A glutamate stands out on a helix of the target, an archaeal tRNA-binding domain-containing protein, where a valine, a tyrosine and a lysine of the starting nanobody all meet it. Every structure and binding effect here is computed, and experiments would be needed to confirm them.

Target: MVRVLDTAKDARLLVLEDALKRLNEMVGNRKLKLHVDYSKLGTTLQQAGSLIYEVKYSYVPAPKVAELEATQKIVESVADFRSILEEAIKIAGYKPATMNETLSLADVFYAFRITESLIQKLREFDDEPAHAVDIIAVEVSQVQAVPDSKNLFECRCTDGSRIWKIVTNIHGIEAGSKLACAVLPPVDMMGVVSEAMFLGGDSLPDDTALGLLKSPPSSVLDQARAQVLQIIKRMT

Starting nanobody: EVQLVESGGGLVQAGESLRLSCAASGSDKPPVVMGWYRQPPGKQREGVAAIYRSGSEIYAESVKGRFAISKANAKNTVYLQMNSLRPEDTAVYYCKVSISRQKYWGQGTQVTVSS

Predicted complex (target, then binder):
Amino acid sequence: MVRVLDTAKDARLLVLEDALKRLNEMVGNRKLKLHVDYSKLGTTLQQAGSLIYEVKYSYVPAPKVAELEATQKIVESVADFRSILEEAIKIAGYKPATMNETLSLADVFYAFRITESLIQKLREFDDEPAHAVDIIAVEVSQVQAVPDSKNLFECRCTDGSRIWKIVTNIHGIEAGSKLACAVLPPVDMMGVVSEAMFLGGDSLPDDTALGLLKSPPSSVLDQARAQVLQIIKRMT
Amino acid sequence: EVQLVESGGGLVQAGESLRLSCAASGSDKPPVVMGWYRQPPGKQREGVAAIYRSGSEIYAESVKGRFAISKANAKNTVYLQMNSLRPEDTAVYYCKVSISRQKYWGQGTQVTVSS
Repeated sequence: MVRVLDTAKDARLLVLEDALKRLNEMVGNRKLKLHVDYSKLGTTLQQAGSLIYEVKYSYVPAPKVAELEATQKIVESVADFRSILEEAIKIAGYKPATMNETLSLADVFYAFRITESLIQKLREFDDEPAHAVDIIAVEVSQVQAVPDSKNLFECRCTDGSRIWKIVTNIHGIEAGSKLACAVLPPVDMMGVVSEAMFLGGDSLPDDTALGLLKSPPSSVLDQARAQVLQIIKRMT
Repeated sequence: EVQLVESGGGLVQAGESLRLSCAASGSDKPPVVMGWYRQPPGKQREGVAAIYRSGSEIYAESVKGRFAISKANAKNTVYLQMNSLRPEDTAVYYCKVSISRQKYWGQGTQVTVSS
């Protein structure tokens, strides 16, 4: 018996909708100081935004949602957008000049990550809200105090593929430890952009593989769920 | 199978012009971005110019006003008109084409600008 999915309330689809909104806001407000055709980029994203309604109101099981033409077109449109943006960054030698540009760039790449993982999440995970974002195991390589703060620490971390910058109020995190984090919309924390949130201060076992954490502990899931539900609440 | 064929390189004197072309074949989908990179002797590959499906153009600062990128959609061909060439433009020039998140590179064509 296949459980009927309320696609209008599925956290994976709601977080996707939020990600598309973030891309549209970057384009509409020209948040990056790049010389690209923002009107053409906006047209591409508007088409994806229209398709989200077909996906949200499909009311089919998650594997079938992954196969919808509308879902495939959304993912393809964002991939085209990413190609256009990355090429512009490389050709122009773009470097963010302000904190707002730094935050906007991080926000765009967060949205790419949400969109690119959607089909896998629909096929391989369930409708638990925590599964709407990536939960990853990282190894901390560096910890330093945030300037002019006695409660915030900037952590440089790796998931085996890239370096993550995570700002936290958790004391006692040590270099070499492995922790679980949720990849969330980035935040400016006292002049530092944080790209993820540690899901507790407890170290993972030393033999934990870095990267996507497919079977996280329940306390990690609970914390990720709370963060996803806050994303969804802010959409209304 | 996508193939990129570059042409138009050569040896020229400073102040002269060259026109590079790159024809993409083997794909049913139109390119999203077509562009040019270059690798000067002993240096890393750097971006030169790109043209989007929409016709919008992006240029590296070092070539603005001297280089012009264009395309012929019917032929899936991108061109780079290089005017007022300088010795520092000496490099291997590579065509790059993005189709459906796949990136394809040409084999490169040598441009040498003597003083």

Numbering is sequential along each chain, not by an antibody scheme. The glutamate is target Glu87, on a helical face with Asp80, Ile84 and Ile91. All substitutions are in the binder, each made on the best design so far, the parent sequence.

Trial 1 is V32R in CDR1, where the valine rests on target Asp80 and Ile84. Relative to the parent sequence, it is predicted to strongly disfavor complex formation. No reliable binding pose emerges; arginine is probably too large here, despite the nearby acid.

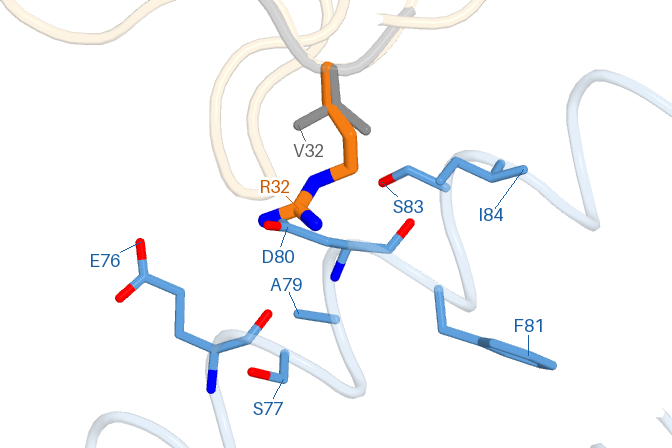
V32R laid onto the parent's pose, with the old side chain gray, the new one orange and target residues, including Asp80 and Ile84, blue. Here and below, any dashes link polar atoms that lie close in one sampled model; the text follows the consensus of the predictions, so the two can differ.

Trial 2 is S54D in CDR2, where the serine lies against target Lys40. Predicted binding is higher. The aspartate forms a salt bridge with Lys40, which seems to outweigh its closeness to target Asp37 and the loss of binder Arg53's bridge to target Asp80. S54D is kept.

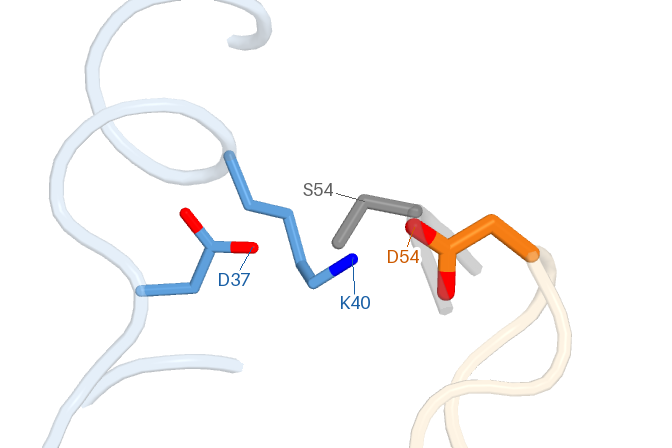
S54D with target Asp37 and Lys40.

Trial 3 looks at R53N in CDR2, whose arginine now only grazes target Asp80. Predicted call: reduces binding. Asparagine finds no lasting contact, and removing a positive charge near that acid may be the cost.

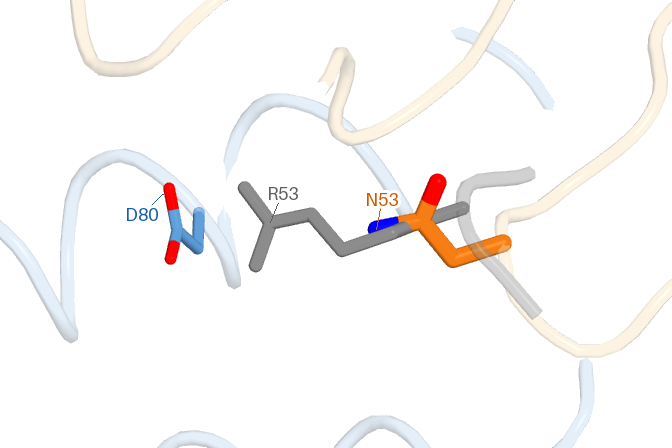
R53N beside target Asp80.

Trial 4 is E57T, at a CDR2 position with no persistent target contact. In the model, it favors complex formation. Threonine makes no stable contact either, though binder Ser100 gains a hydrogen bond to target Glu76 and binder Arg101 settles against target Glu116. The benefit is presumably indirect. E57T is kept.

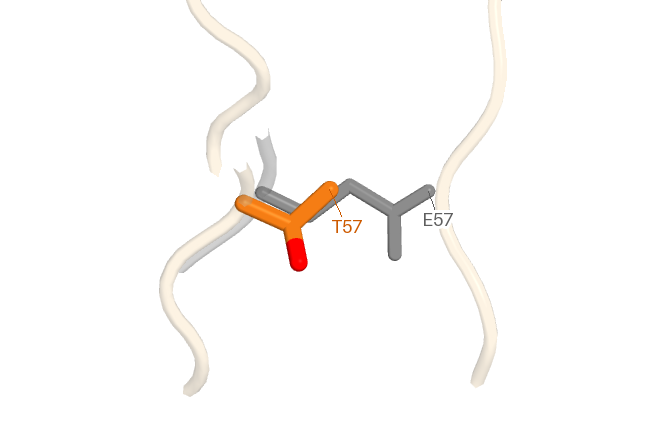
E57T, with no target residue near enough to draw.

Trial 5 is I58V in CDR2, where the isoleucine sits on target Ala88 and Ile91. Predicted binding is much lower, and the nanobody cannot be placed with confidence. The contacts do not explain so large an effect from one methyl group.

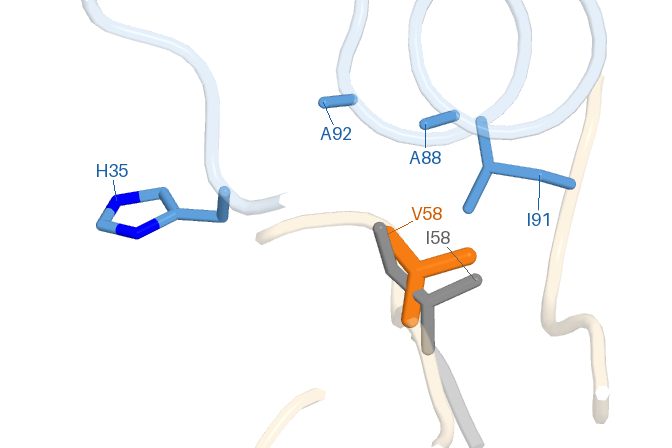
I58V with target His35, Ala88, Ile91 and Ala92.

Trial 6 looks at D54Y, replacing the aspartate paired with target Lys40. Predicted call: does little to binding. Tyrosine lies against Lys40 and makes a backbone hydrogen bond with it, perhaps making up for the salt bridge. The parent sequence retains Asp54.

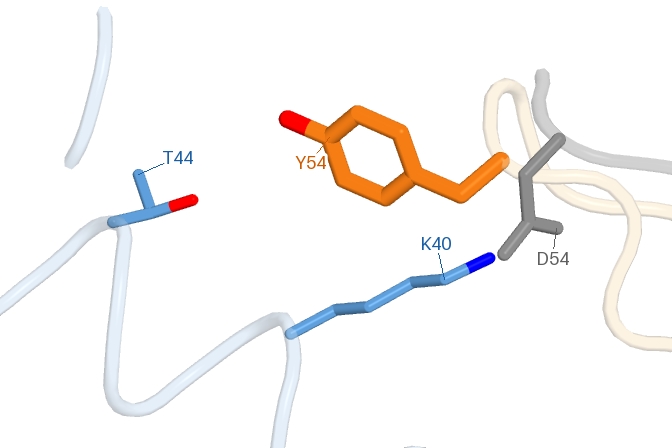
D54Y with target Lys40 and Thr44.

Trial 7 is V33P in CDR1, where the valine touches target Glu87. It is expected to strongly disfavor complex formation. The model finds no dependable pose; proline, lacking an amide hydrogen, may distort the backbone at the center of the interface.

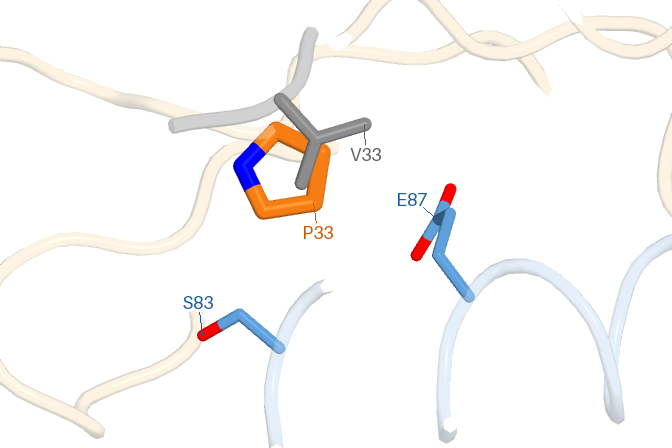
V33P with target Ser83 and Glu87.

Trial 8 is Y52F in CDR2, where the tyrosine contacts target Lys40 and Ile84 and hydrogen-bonds to the Ile84 backbone. Computed binding is higher. Phenylalanine lies across target Ile84, Glu87 and Ala88, and binder Val33 picks up target Ser83 and Ile84, while binder Asp54 trades its salt bridge for simple packing. Losing the hydroxyl probably lets the ring seat better on the helix. Y52F is kept.

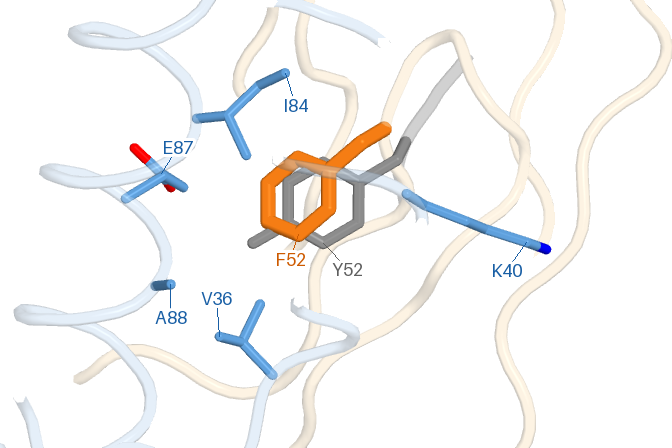
Y52F with target Lys40, Ile84, Glu87 and Ala88.

Trial 9 looks at S56V in CDR2, where the serine just brushes target Asp37 and Lys40. Predicted call: binding is about the same. Valine leans on Lys40, apparently too peripheral a contact to matter, and the serine stays.

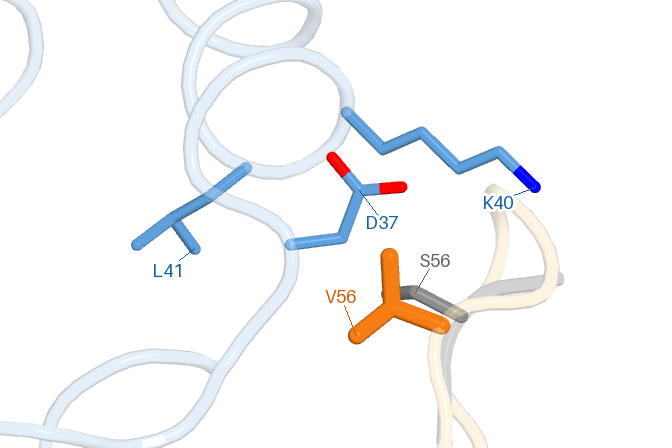
S56V with target Asp37, Lys40 and Leu41.

Trial 10 returns to I58V, with the isoleucine now covering target Ala88, Ile91 and Ala92. Relative to this parent sequence, modelled complex formation is essentially unaffected. Valine holds the same partners. Binder Phe52 may now steady the loop enough to tolerate it, but the substitution is not adopted.

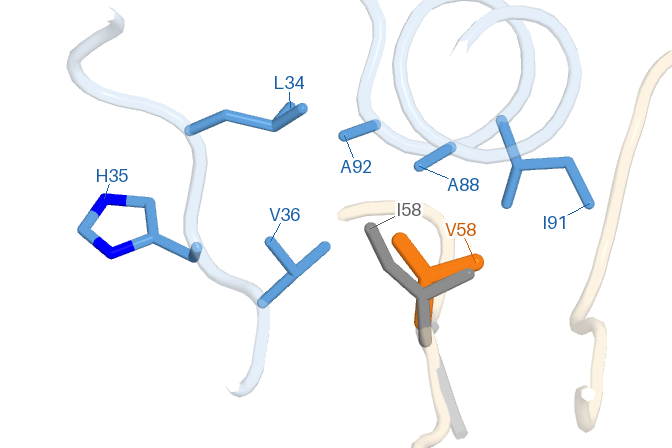
I58V with target residues including Ala88, Ile91 and Ala92.

Trial 11 is V32M, at the valine resting on target Asp80 and Ile84. Predicted binding is far lower. Methionine keeps only Asp80, while binder Val33 loses target Ile84 and binder Phe52 loses target Ala88. As with arginine, a long side chain seems not to fit, here easing its neighbors off the helix.

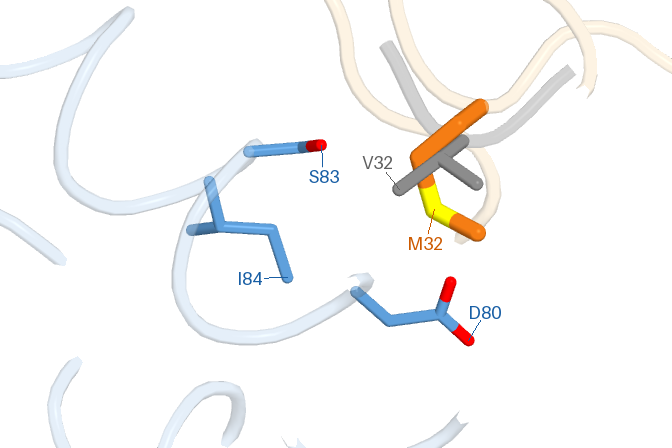
V32M with target Asp80, Ser83 and Ile84.

Trial 12 looks at I58F, at the isoleucine over target Ala88, Ile91 and Ala92. Predicted call: sharply reduces binding. No convincing pose results, suggesting that a rigid ring is too bulky for this patch.

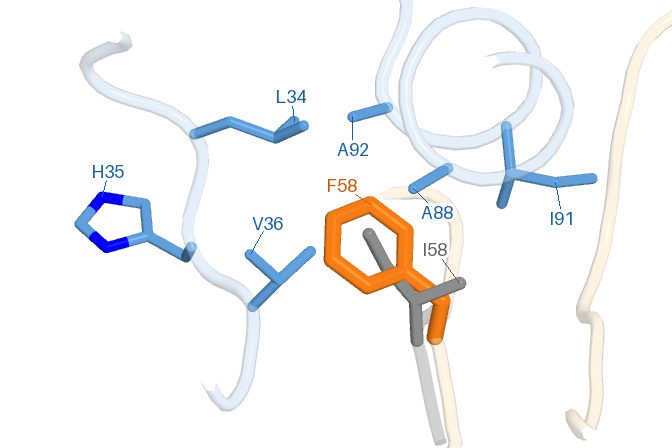
I58F with target residues including His35, Ala88 and Ile91.

Trial 13 is D54P, where the aspartate lies against target Lys40 without a salt bridge. It is predicted to favor complex formation. Proline keeps that contact and also reaches target Ile84. The added nonpolar packing, and perhaps a stiffer CDR2 turn, could account for the gain. D54P is kept.

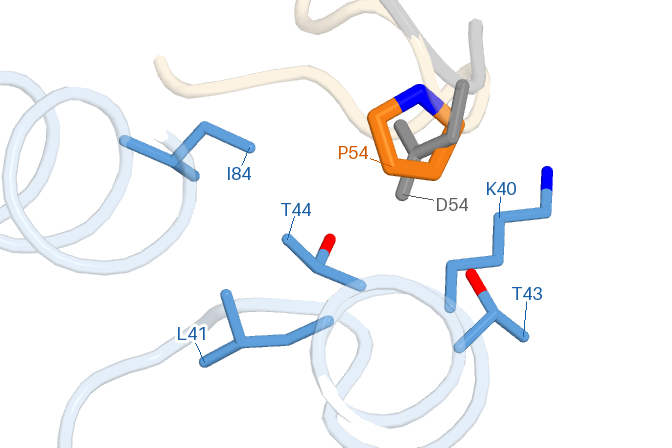
D54P with target residues including Lys40 and Ile84.

Trial 14 is A50N in CDR2, where the alanine lightly touches target Glu87 and Ile91. Computed binding is much lower, with no well-defined complex. There is probably little room for a larger, polar group.

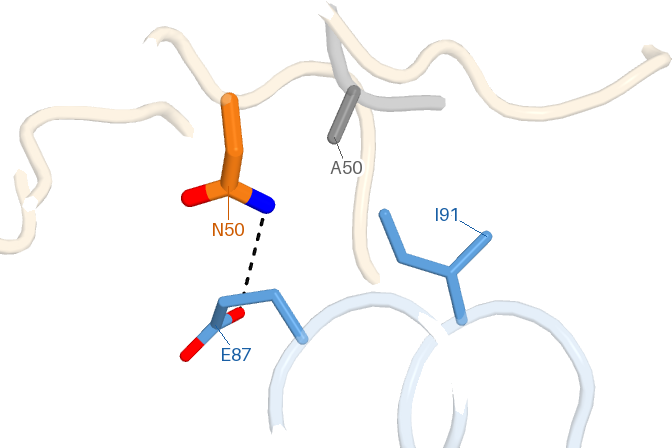
A50N with target Glu87 and Ile91.

Trial 15 looks at V33K, at the valine nestled against target Ser83, Ile84 and Glu87. Predicted call: greatly reduces binding. The pose becomes uncertain. Lysine could in principle pair with Glu87, but it likely cannot fit its length and charge into the valine's space.

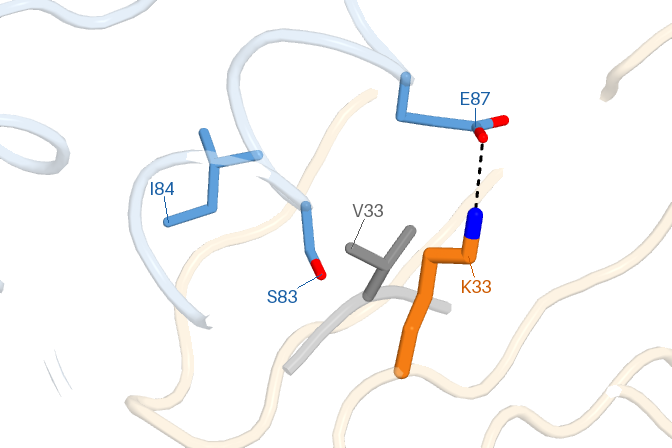
V33K with target Ser83, Ile84 and Glu87.

Trial 16 is I58H, again at the isoleucine on target Ala88, Ile91 and Ala92. In the model, it strongly disfavors complex formation. Histidine hydrogen-bonds to the backbone of target His35 and Ala88 and still touches Ala88 and Ile91, but loses Ala92. Polar bonds seem a poor exchange for an aliphatic fit here.

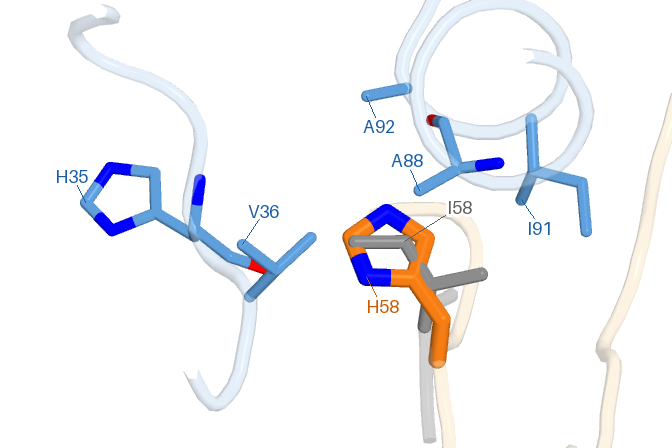
I58H with target His35, Val36, Ala88, Ile91 and Ala92.

Trial 17 repeats I58V on the parent sequence carrying Pro54, where the isoleucine meets the same target patch. Predicted binding is steady. Valine again reaches target Ala88, Ile91 and Ala92, which probably explains the tie, and the isoleucine stays.

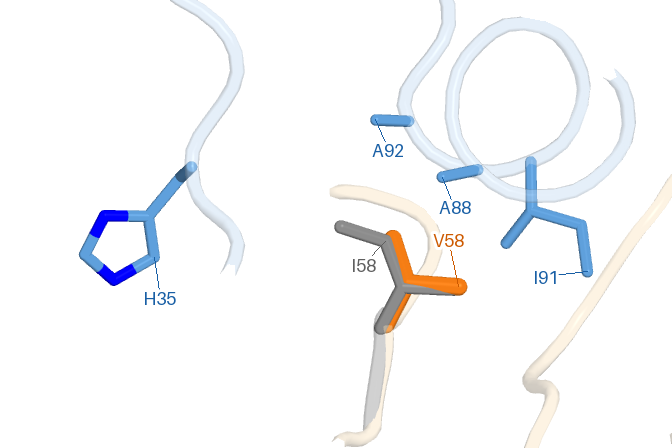
I58V beside target His35, Ala88, Ile91 and Ala92.

The best design is Y52F/S54P/E57T, with a confidently modelled interface and predicted binding far better than at the start.

Final nanobody: EVQLVESGGGLVQAGESLRLSCAASGSDKPPVVMGWYRQPPGKQREGVAAIFRPGSTIYAESVKGRFAISKANAKNTVYLQMNSLRPEDTAVYYCKVSISRQKYWGQGTQVTVSS

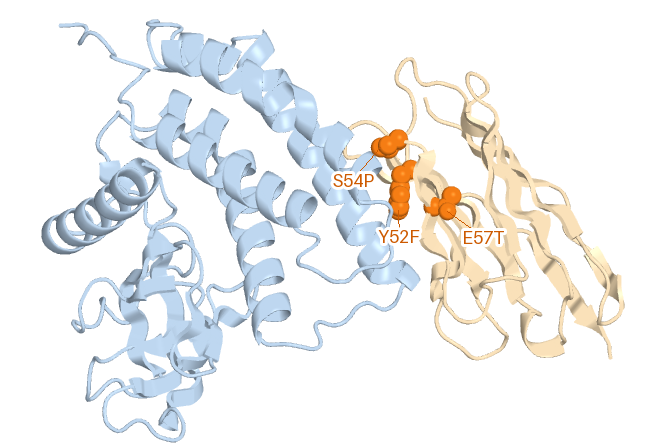
The whole final complex, with the target pale blue, the binder pale orange and the side chains of Y52F/S54P/E57T as orange spheres.

The predictions favor a close, largely nonpolar fit along the target helix from Asp80 to Ala92. On the binder, that means compact valines at 32 and 33, a small residue at 50, phenylalanine at 52 and a branched aliphatic side chain at 58. Isoleucine is the safer choice there, since valine matches it only in the designs carrying Phe52. At 54, proline does best, touching both target Lys40 and Ile84. Threonine is preferred to glutamate at 57 without any stable contact, and 56 accepts serine or valine.

Polar contacts surround this core. Binder Tyr37 and Lys96 engage target Glu87, binder Lys29 pairs with target Glu76, and binder Arg53 pairs with target Asp80 in the final model. Of these, only Arg53 is tested, and it does better than asparagine. The predictions argue against long side chains at 32, lysine or proline at 33, asparagine at 50 and rings at 58, even where a new salt bridge or hydrogen bond looks within reach.